The target is dynein light chain, a small eukaryotic subunit of the dynein motor complex.

Its sequence is: MSEEMQQEAIELATSALEKYSVEKDMAAHIKKECDRRFGHTWHVVVGKNFGSYVTHETKHFIYFYVGQYAILMWRS

The binder, a nanobody, starts as: EVKLVESGGGLVQPGGSLRLSCAASGSISDYLQMGWYRQTPGKQRDLVADIFSTGLTNYGDSVKGRFTISRDNTKNTVYLQMNSLKPEDTAVYYCYGVLQYGGRYWGQGTQVTVSS

A model of the two together, with the target as the first chain:
Amino acid sequence: MSEEMQQEAIELATSALEKYSVEKDMAAHIKKECDRRFGHTWHVVVGKNFGSYVTHETKHFIYFYVGQYAILMWRS
Amino acid sequence: EVKLVESGGGLVQPGGSLRLSCAASGSISDYLQMGWYRQTPGKQRDLVADIFSTGLTNYGDSVKGRFTISRDNTKNTVYLQMNSLKPEDTAVYYCYGVLQYGGRYWGQGTQVTVSS
Repeated sequence: MSEEMQQEAIELATSALEKYSVEKDMAAHIKKECDRRFGHTWHVVVGKNFGSYVTHETKHFIYFYVGQYAILMWRS
Repeated sequence: EVKLVESGGGLVQPGGSLRLSCAASGSISDYLQMGWYRQTPGKQRDLVADIFSTGLTNYGDSVKGRFTISRDNTKNTVYLQMNSLKPEDTAVYYCYGVLQYGGRYWGQGTQVTVSS
């Protein structure tokens, strides 16, 4: 994932966590913004404790934390 | 093998300053995110500060304005400047790092004690 796209992804997630209190709403907001900015199709998980196994487009995957929340984002 | 090594902890008087360092082992690929949590006996770990490879930072509410996190991406090293220290800042400070495909890793911790 490009440095520019990483920066935008992190900022989107940070903003979503400030705006919404429910993990599903955070994920929905982030997903919709990613689709709009970067094109379809993005998938987003927001949670405190989860496992994942996904297939993604090369260089279209990011996993990071905002506070207590783990944020997983990928395009496929 | 991922290894995070903290240094710079110690005893300091109230109002004093300390600078913590966390050096990450491994190579160039690459901690997207590095930071610090702290833990007092009998309590859960609380976020102190973290920093992304892009320079974006986050701070816990109790340390905003007093602590500054910075990062040297060429060394995979993060620094925590702690100013205006208070007795309530006494804790074990744990470094953490997040690898792109590897998850979150923790250091062994360094003790910071603020007491006269």

The site on the target spans a helix carrying Glu3, Gln6, Gln7 and Ile10, a strand running from Phe61 to Val66, and the loop residues His56, Gly67 and Gln68. Numbering is sequential along each chain, without an antibody scheme. All structures and outcomes here are computed, and none is measured.

Every edit is to the nanobody, and each variant is compared with the parent, the best design so far.

## Position 32

We begin in CDR1 with leucine 32 to methionine, which gives a better predicted binder. Leucine rests against the target's Ile62 and Phe64. Methionine keeps Ile62 and trades Phe64 for Gln6 and Ile10, so its longer, flexible chain may help by bridging strand and helix. This variant becomes the parent.

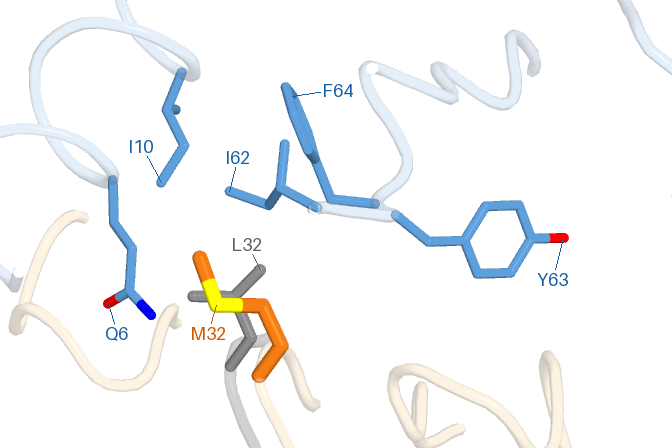
Leucine 32 to methionine near target Gln6, Ile10, Ile62 and Phe64, with the old side chain gray, the new one orange and the target's residues blue. These views use one predicted model apiece and draw its polar contacts as dashes; the discussion ignores those that don't recur across predictions.

## Position 104

With arginine 104 to histidine, in CDR3, predicted affinity is far lower. Arginine lies against the target's Tyr65, whereas the histidine variant cannot be placed reliably. A short, mostly neutral ring may be a poor substitute for a long cation, but we have no contacts to confirm that.

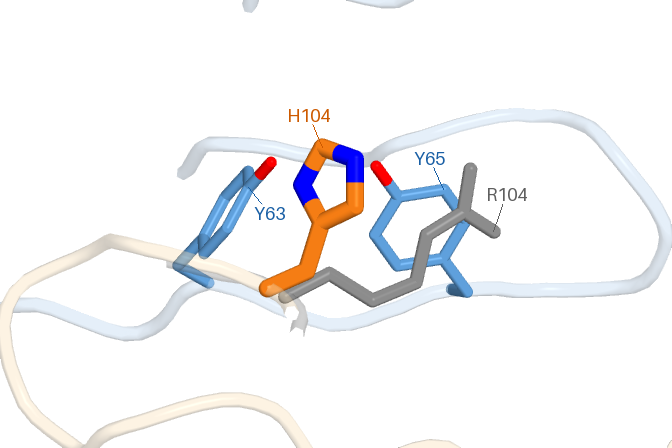
Arginine 104 to histidine near target Tyr63 and Tyr65.

## Position 101

Tyrosine 101 to arginine, also in CDR3, makes a poorer predicted binder. Tyrosine hydrogen-bonds to the target's His56 and packs against both it and Phe61, while arginine only grazes Phe61. Elsewhere, the nanobody's Ser53 and Thr54 gain contacts with the helix, apparently too little to compensate.

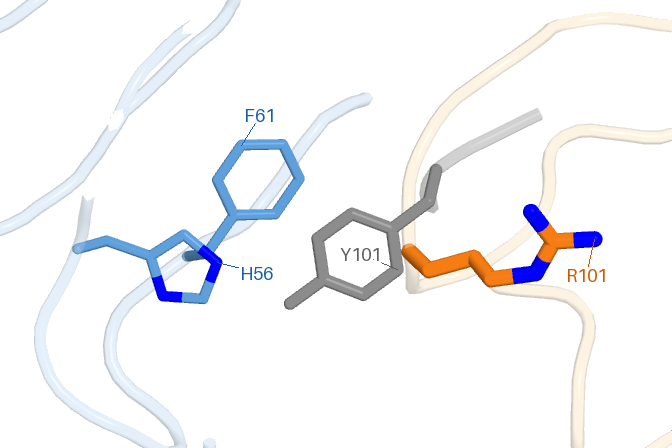
Tyrosine 101 to arginine near target His56 and Phe61.

## Position 99

Leucine 99 to methionine leaves predicted affinity about the same. Both side chains merely brush the target's Tyr63, so this CDR3 position seems to offer little direct contact. The parent stays.

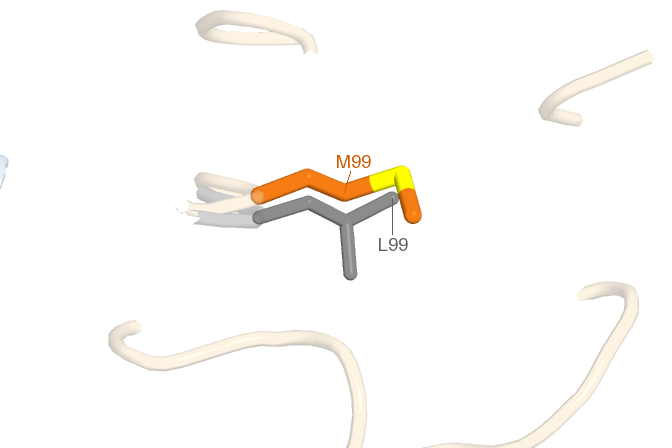
Leucine 99 to methionine, with no target residue near enough to draw.

## Position 101

Next is tyrosine 101 to glutamine, and predicted affinity is lower. Glutamine can form hydrogen bonds, yet it loses the target's His56 and hardly reaches Phe61. Polarity alone does not appear to replace the ring.

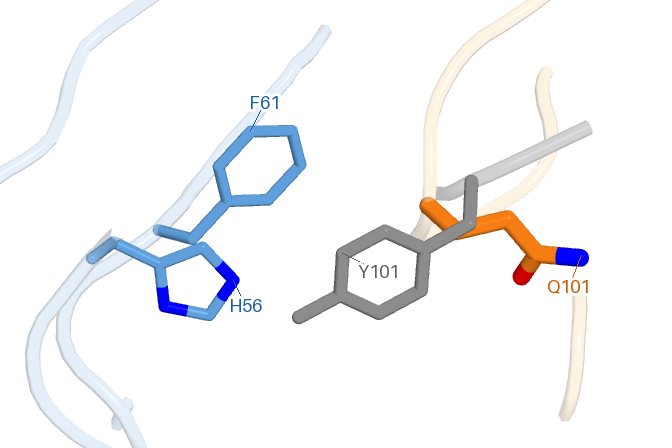
Tyrosine 101 to glutamine near target His56 and Phe61.

## Positions 54 and 99

Threonine 54 to tyrosine, together with leucine 99 to glutamate, yields a poorer predicted binder. In this parent, Thr54 of CDR2 only skims the target's Glu3, Gln6, Gln7 and Ile10, and tyrosine packs against them all. Glutamate, like leucine, scarcely meets the target's Tyr63. The added contacts don't explain the loss, and we cannot assign it to either edit.

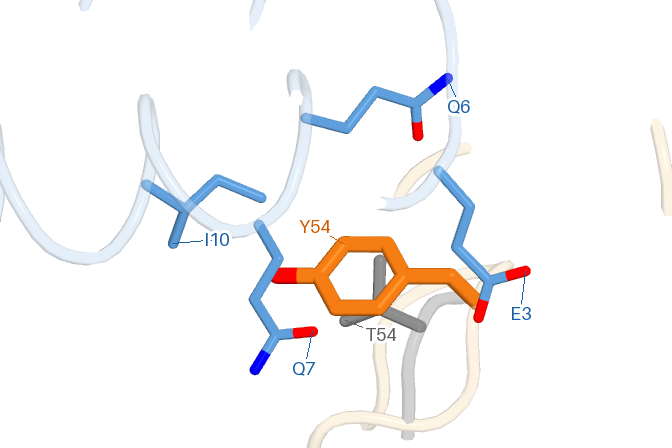
Threonine 54 to tyrosine near target Glu3, Gln6, Gln7 and Ile10.

## Position 54

For threonine 54 to isoleucine, predicted affinity is higher. Isoleucine branches like threonine but is larger and nonpolar, and it turns glancing contact into packing against the target's Glu3, Gln6 and Gln7. It probably suits the carbon-rich stems of those polar side chains. We carry it forward.

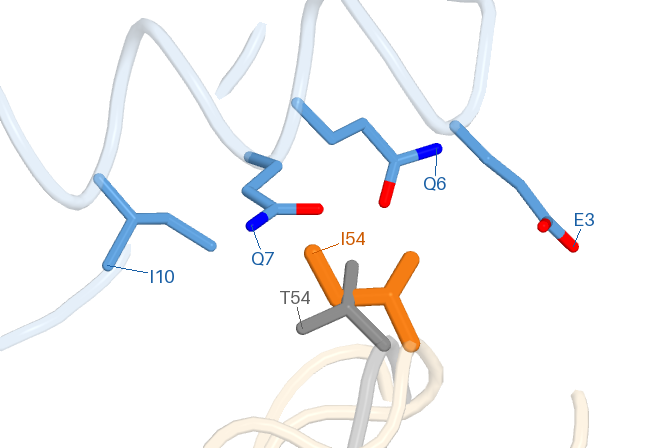
Threonine 54 to isoleucine near target Glu3, Gln6, Gln7 and Ile10.

## Positions 52 and 102

Phenylalanine 52 to tyrosine in CDR2 comes with glycine 102 to serine in CDR3, and the result is a better predicted binder. Tyr52 keeps the ring's packing on the target's Ile10 and Phe64 and adds a hydrogen bond to the backbone of Tyr65. Position 102 has no lasting contact before or after.

Elsewhere in the nanobody, Ser53 gains a hydrogen bond to the target's Gln6, Ile54 reaches Ile10 and Gln100 reaches Ile62, while Leu56 lets go of Gln7. The new hydroxyl at 52 is a plausible contributor, but serine could also be shaping its loop. Both edits enter the parent.

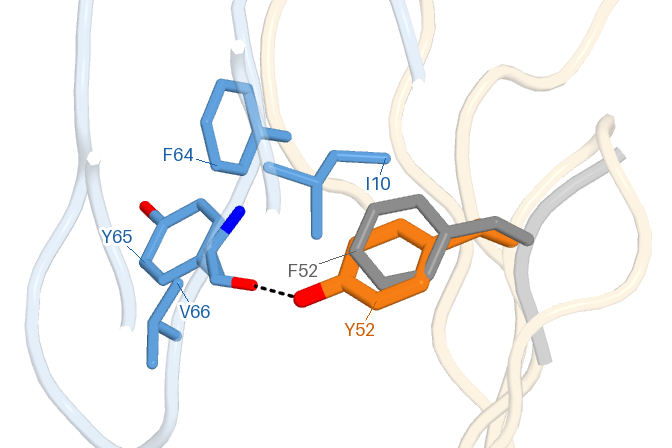
Phenylalanine 52 to tyrosine near target Ile10, Phe64, Tyr65 and Val66.

## Position 98

Valine 98 to tyrosine produces a far poorer predicted binder. This CDR3 valine nestles against the target's Tyr63 and Tyr65, and with tyrosine there is no trustworthy model of the complex. The likely reason is too little room for a ring.

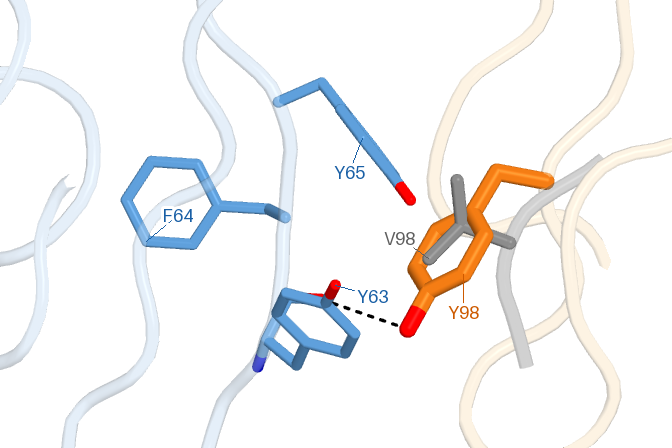
Valine 98 to tyrosine near target Tyr63, Phe64 and Tyr65.

## Position 100

Predicted affinity is lower with glutamine 100 to methionine. Glutamine packs along the target's Phe61, Ile62 and Tyr63 and hydrogen-bonds to the Tyr63 backbone. Methionine, similar in size but lacking the amide, keeps only Phe61 and Ile62. The nanobody's Met32 also loses Gln6, and its Tyr101 loses the bond to His56, suggesting that the amide helps position the loop.

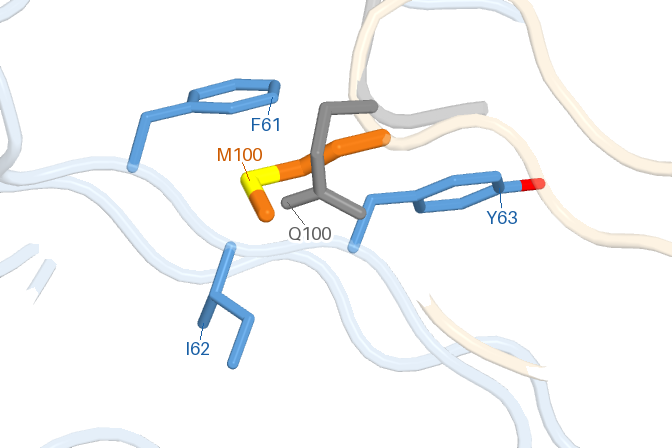
Glutamine 100 to methionine near target Phe61, Ile62 and Tyr63.

## Position 101

Tyrosine 101 to tryptophan gives a poorer predicted binder. The larger ring loses the target's His56 and makes only faint contact with Phe61. Being aromatic seems insufficient without the right shape.

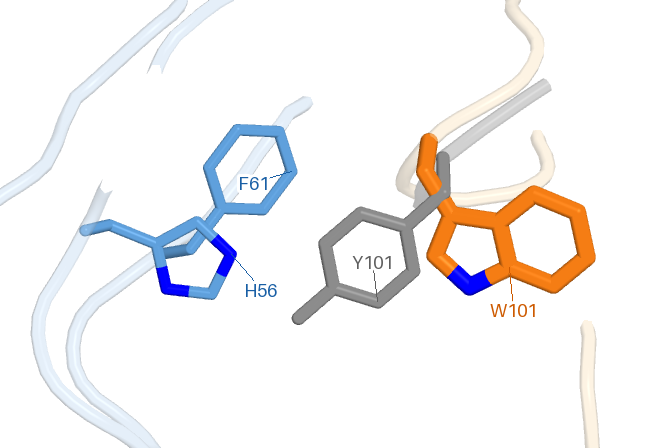
Tyrosine 101 to tryptophan near target His56 and Phe61.

## Position 101

With tyrosine 101 to methionine, predicted affinity is lower. Methionine does pack against the target's Phe61, but it gives up His56. Every replacement so far loses that histidine, which suggests it is a key partner.

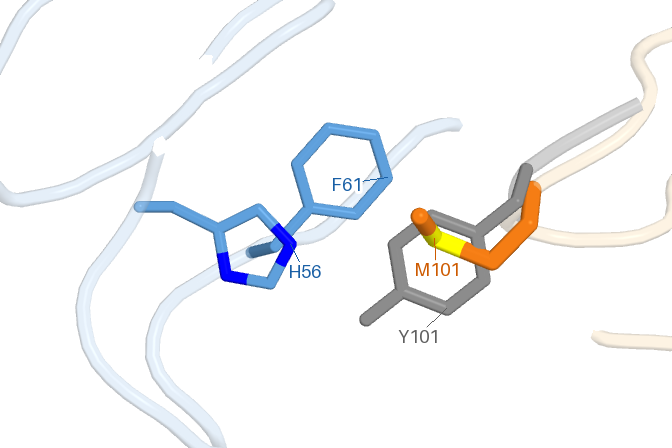
Tyrosine 101 to methionine near target His56 and Phe61.

## Position 53

Serine 53 to alanine, in CDR2, is about as good a predicted binder as the parent. The hydrogen bond to the target's Gln6 disappears, as does packing between the nanobody's Met32 and the target's Ile10. Perhaps water replaces that bond at little cost. We keep serine.

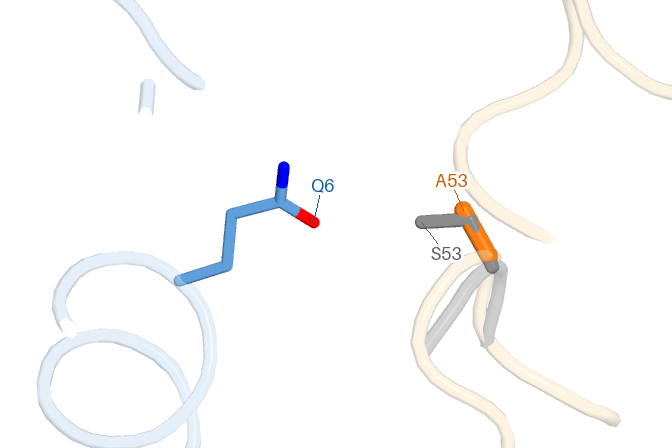
Serine 53 to alanine near target Gln6.

## Position 54

Isoleucine 54 to arginine sends predicted affinity far lower. Arginine forms a salt bridge with the target's Glu3, packs against it and hydrogen-bonds to its backbone. But it abandons Gln6, Gln7 and Ile10, and the nanobody's Ser53 loses its bond to Gln6. A charge pair near the chain's end seems a poor trade for a snug fit along the helix.

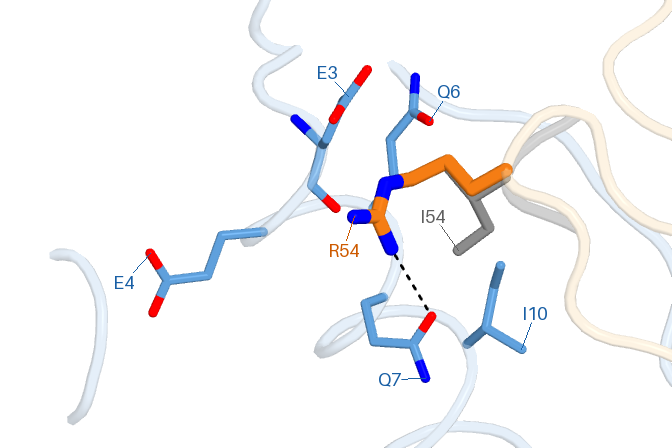
Isoleucine 54 to arginine near target Glu3, Glu4, Gln6, Gln7 and Ile10.

## Position 104

Arginine 104 to lysine makes no clear difference to predicted affinity. Lysine lies against the target's Tyr65 as arginine does, so a long, positive side chain appears to be enough. The parent keeps arginine.

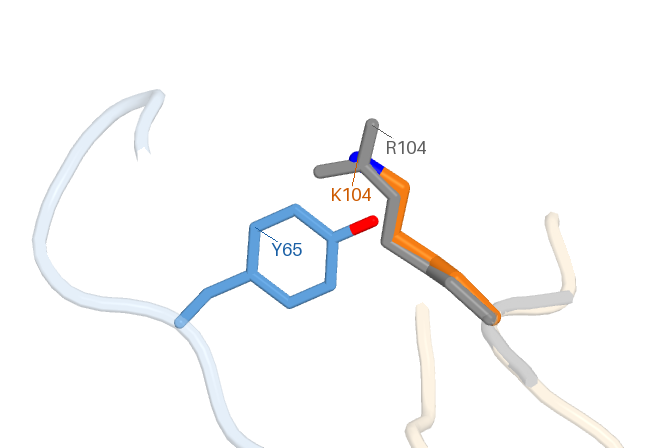
Arginine 104 to lysine near target Tyr65.

## Position 104

Arginine 104 to glycine is a poorer predicted binder. Without a side chain, this position loses the target's Tyr65 and only brushes Tyr63. That loss probably matters, though it cannot alone explain why histidine fares worse still.

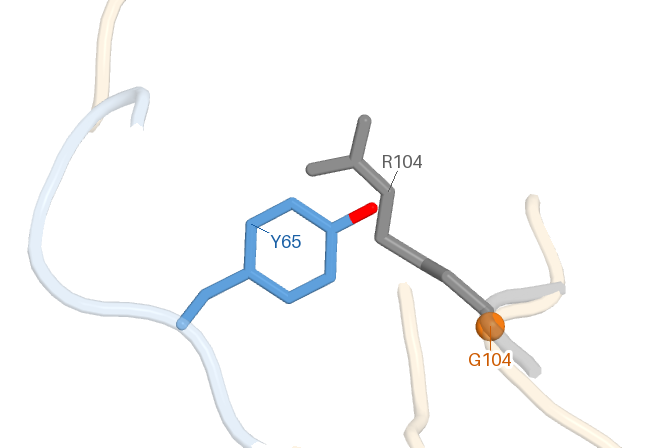
Arginine 104 to glycine near target Tyr65.

## Position 56

After leucine 56 to isoleucine, in the nanobody's CDR2, predicted affinity is essentially unchanged. Either isomer packs against the target's Ile10, so the exact branching seems unimportant. Leucine stays.

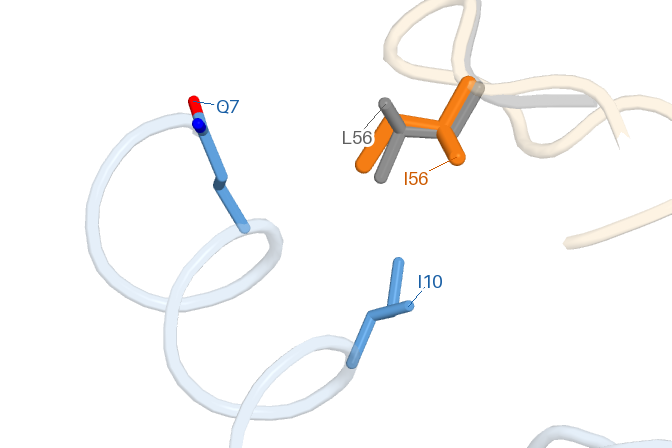
Leucine 56 to isoleucine near target Gln7 and Ile10.

## Position 103

Glycine 103 to phenylalanine, in CDR3, makes a much poorer predicted binder. Either residue has only marginal contact with the target's Tyr63. However, the nanobody's Gln100 loses its packing on Ile62 and Tyr63 and its bond to the Tyr63 backbone. Glycine may permit a loop shape that a bulky residue disrupts.

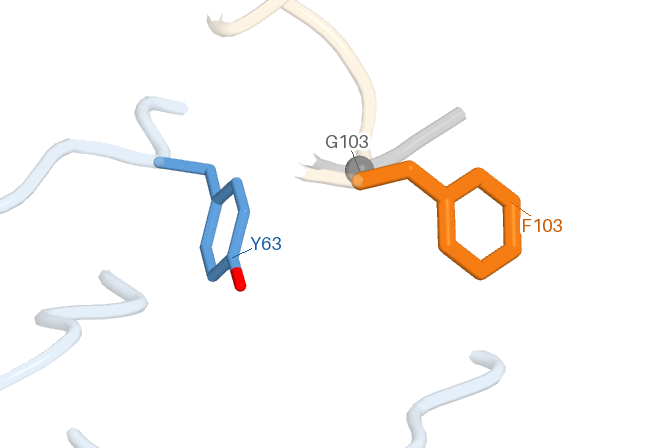
Glycine 103 to phenylalanine near target Tyr63.

## Positions 52 and 101

Pairing tyrosine 52 to phenylalanine with tyrosine 101 to phenylalanine leaves predicted affinity lower. Both rings keep their packing, but the hydrogen bonds to the target's Tyr65 backbone and His56 vanish, and the nanobody's Gln100 slips off Phe61. At least one hydroxyl seems to matter, though this variant cannot say which.

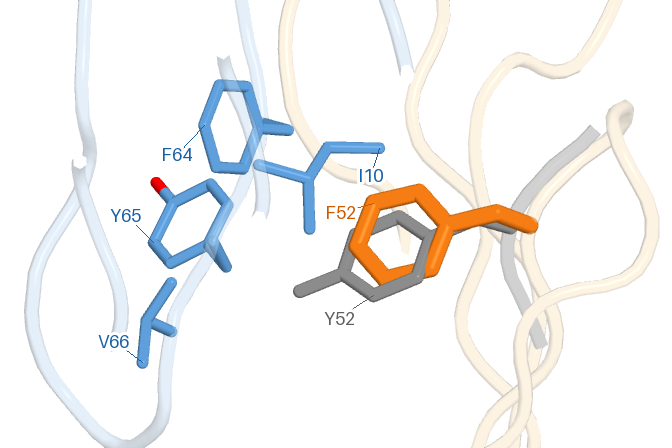
Tyrosine 52 to phenylalanine near target Ile10, Phe64, Tyr65 and Val66.

## What the target wants

The best design combines leucine 32 to methionine, threonine 54 to isoleucine, phenylalanine 52 to tyrosine and glycine 102 to serine. It is a far better predicted binder than the start, with a confidently modelled interface.

Its sequence is: EVKLVESGGGLVQPGGSLRLSCAASGSISDYMQMGWYRQTPGKQRDLVADIYSIGLTNYGDSVKGRFTISRDNTKNTVYLQMNSLKPEDTAVYYCYGVLQYSGRYWGQGTQVTVSS

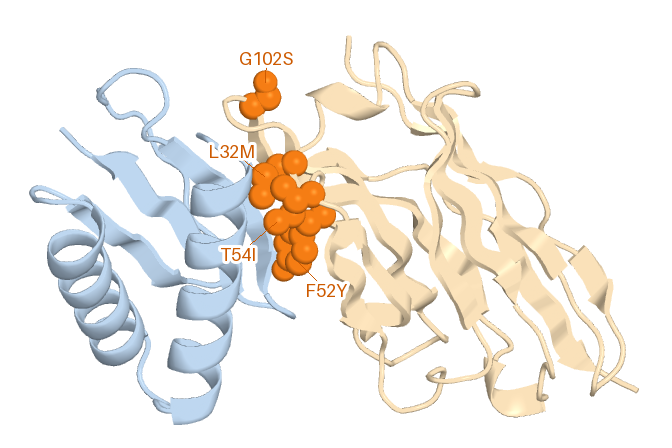
The final complex, with the target pale blue, the nanobody pale orange and side chains that differ from the start as orange spheres.

Against the target's helix, the predictions favor medium-sized nonpolar side chains on the nanobody: methionine at 32, isoleucine at 54, and leucine or isoleucine at 56. Along the strand, they favor packing combined with hydrogen bonds to the backbone, as Gln100 and probably Tyr52 supply. The nanobody's Gln33 and framework Tyr37 also bond to the backbone, at target Tyr65 and Gly67, though neither is tested.

In CDR3, the predictions favor compact valine at 98, tyrosine at 101 to engage the target's His56 and Phe61, and arginine or lysine at 104 against its Tyr65. Positions 53 and 99 tolerate conservative edits. What they disfavor is an aromatic ring at 98 or 103, histidine or glycine at 104, losing the amide at 100 or the tyrosine at 101, and trading the helix packing at 54 for a salt bridge.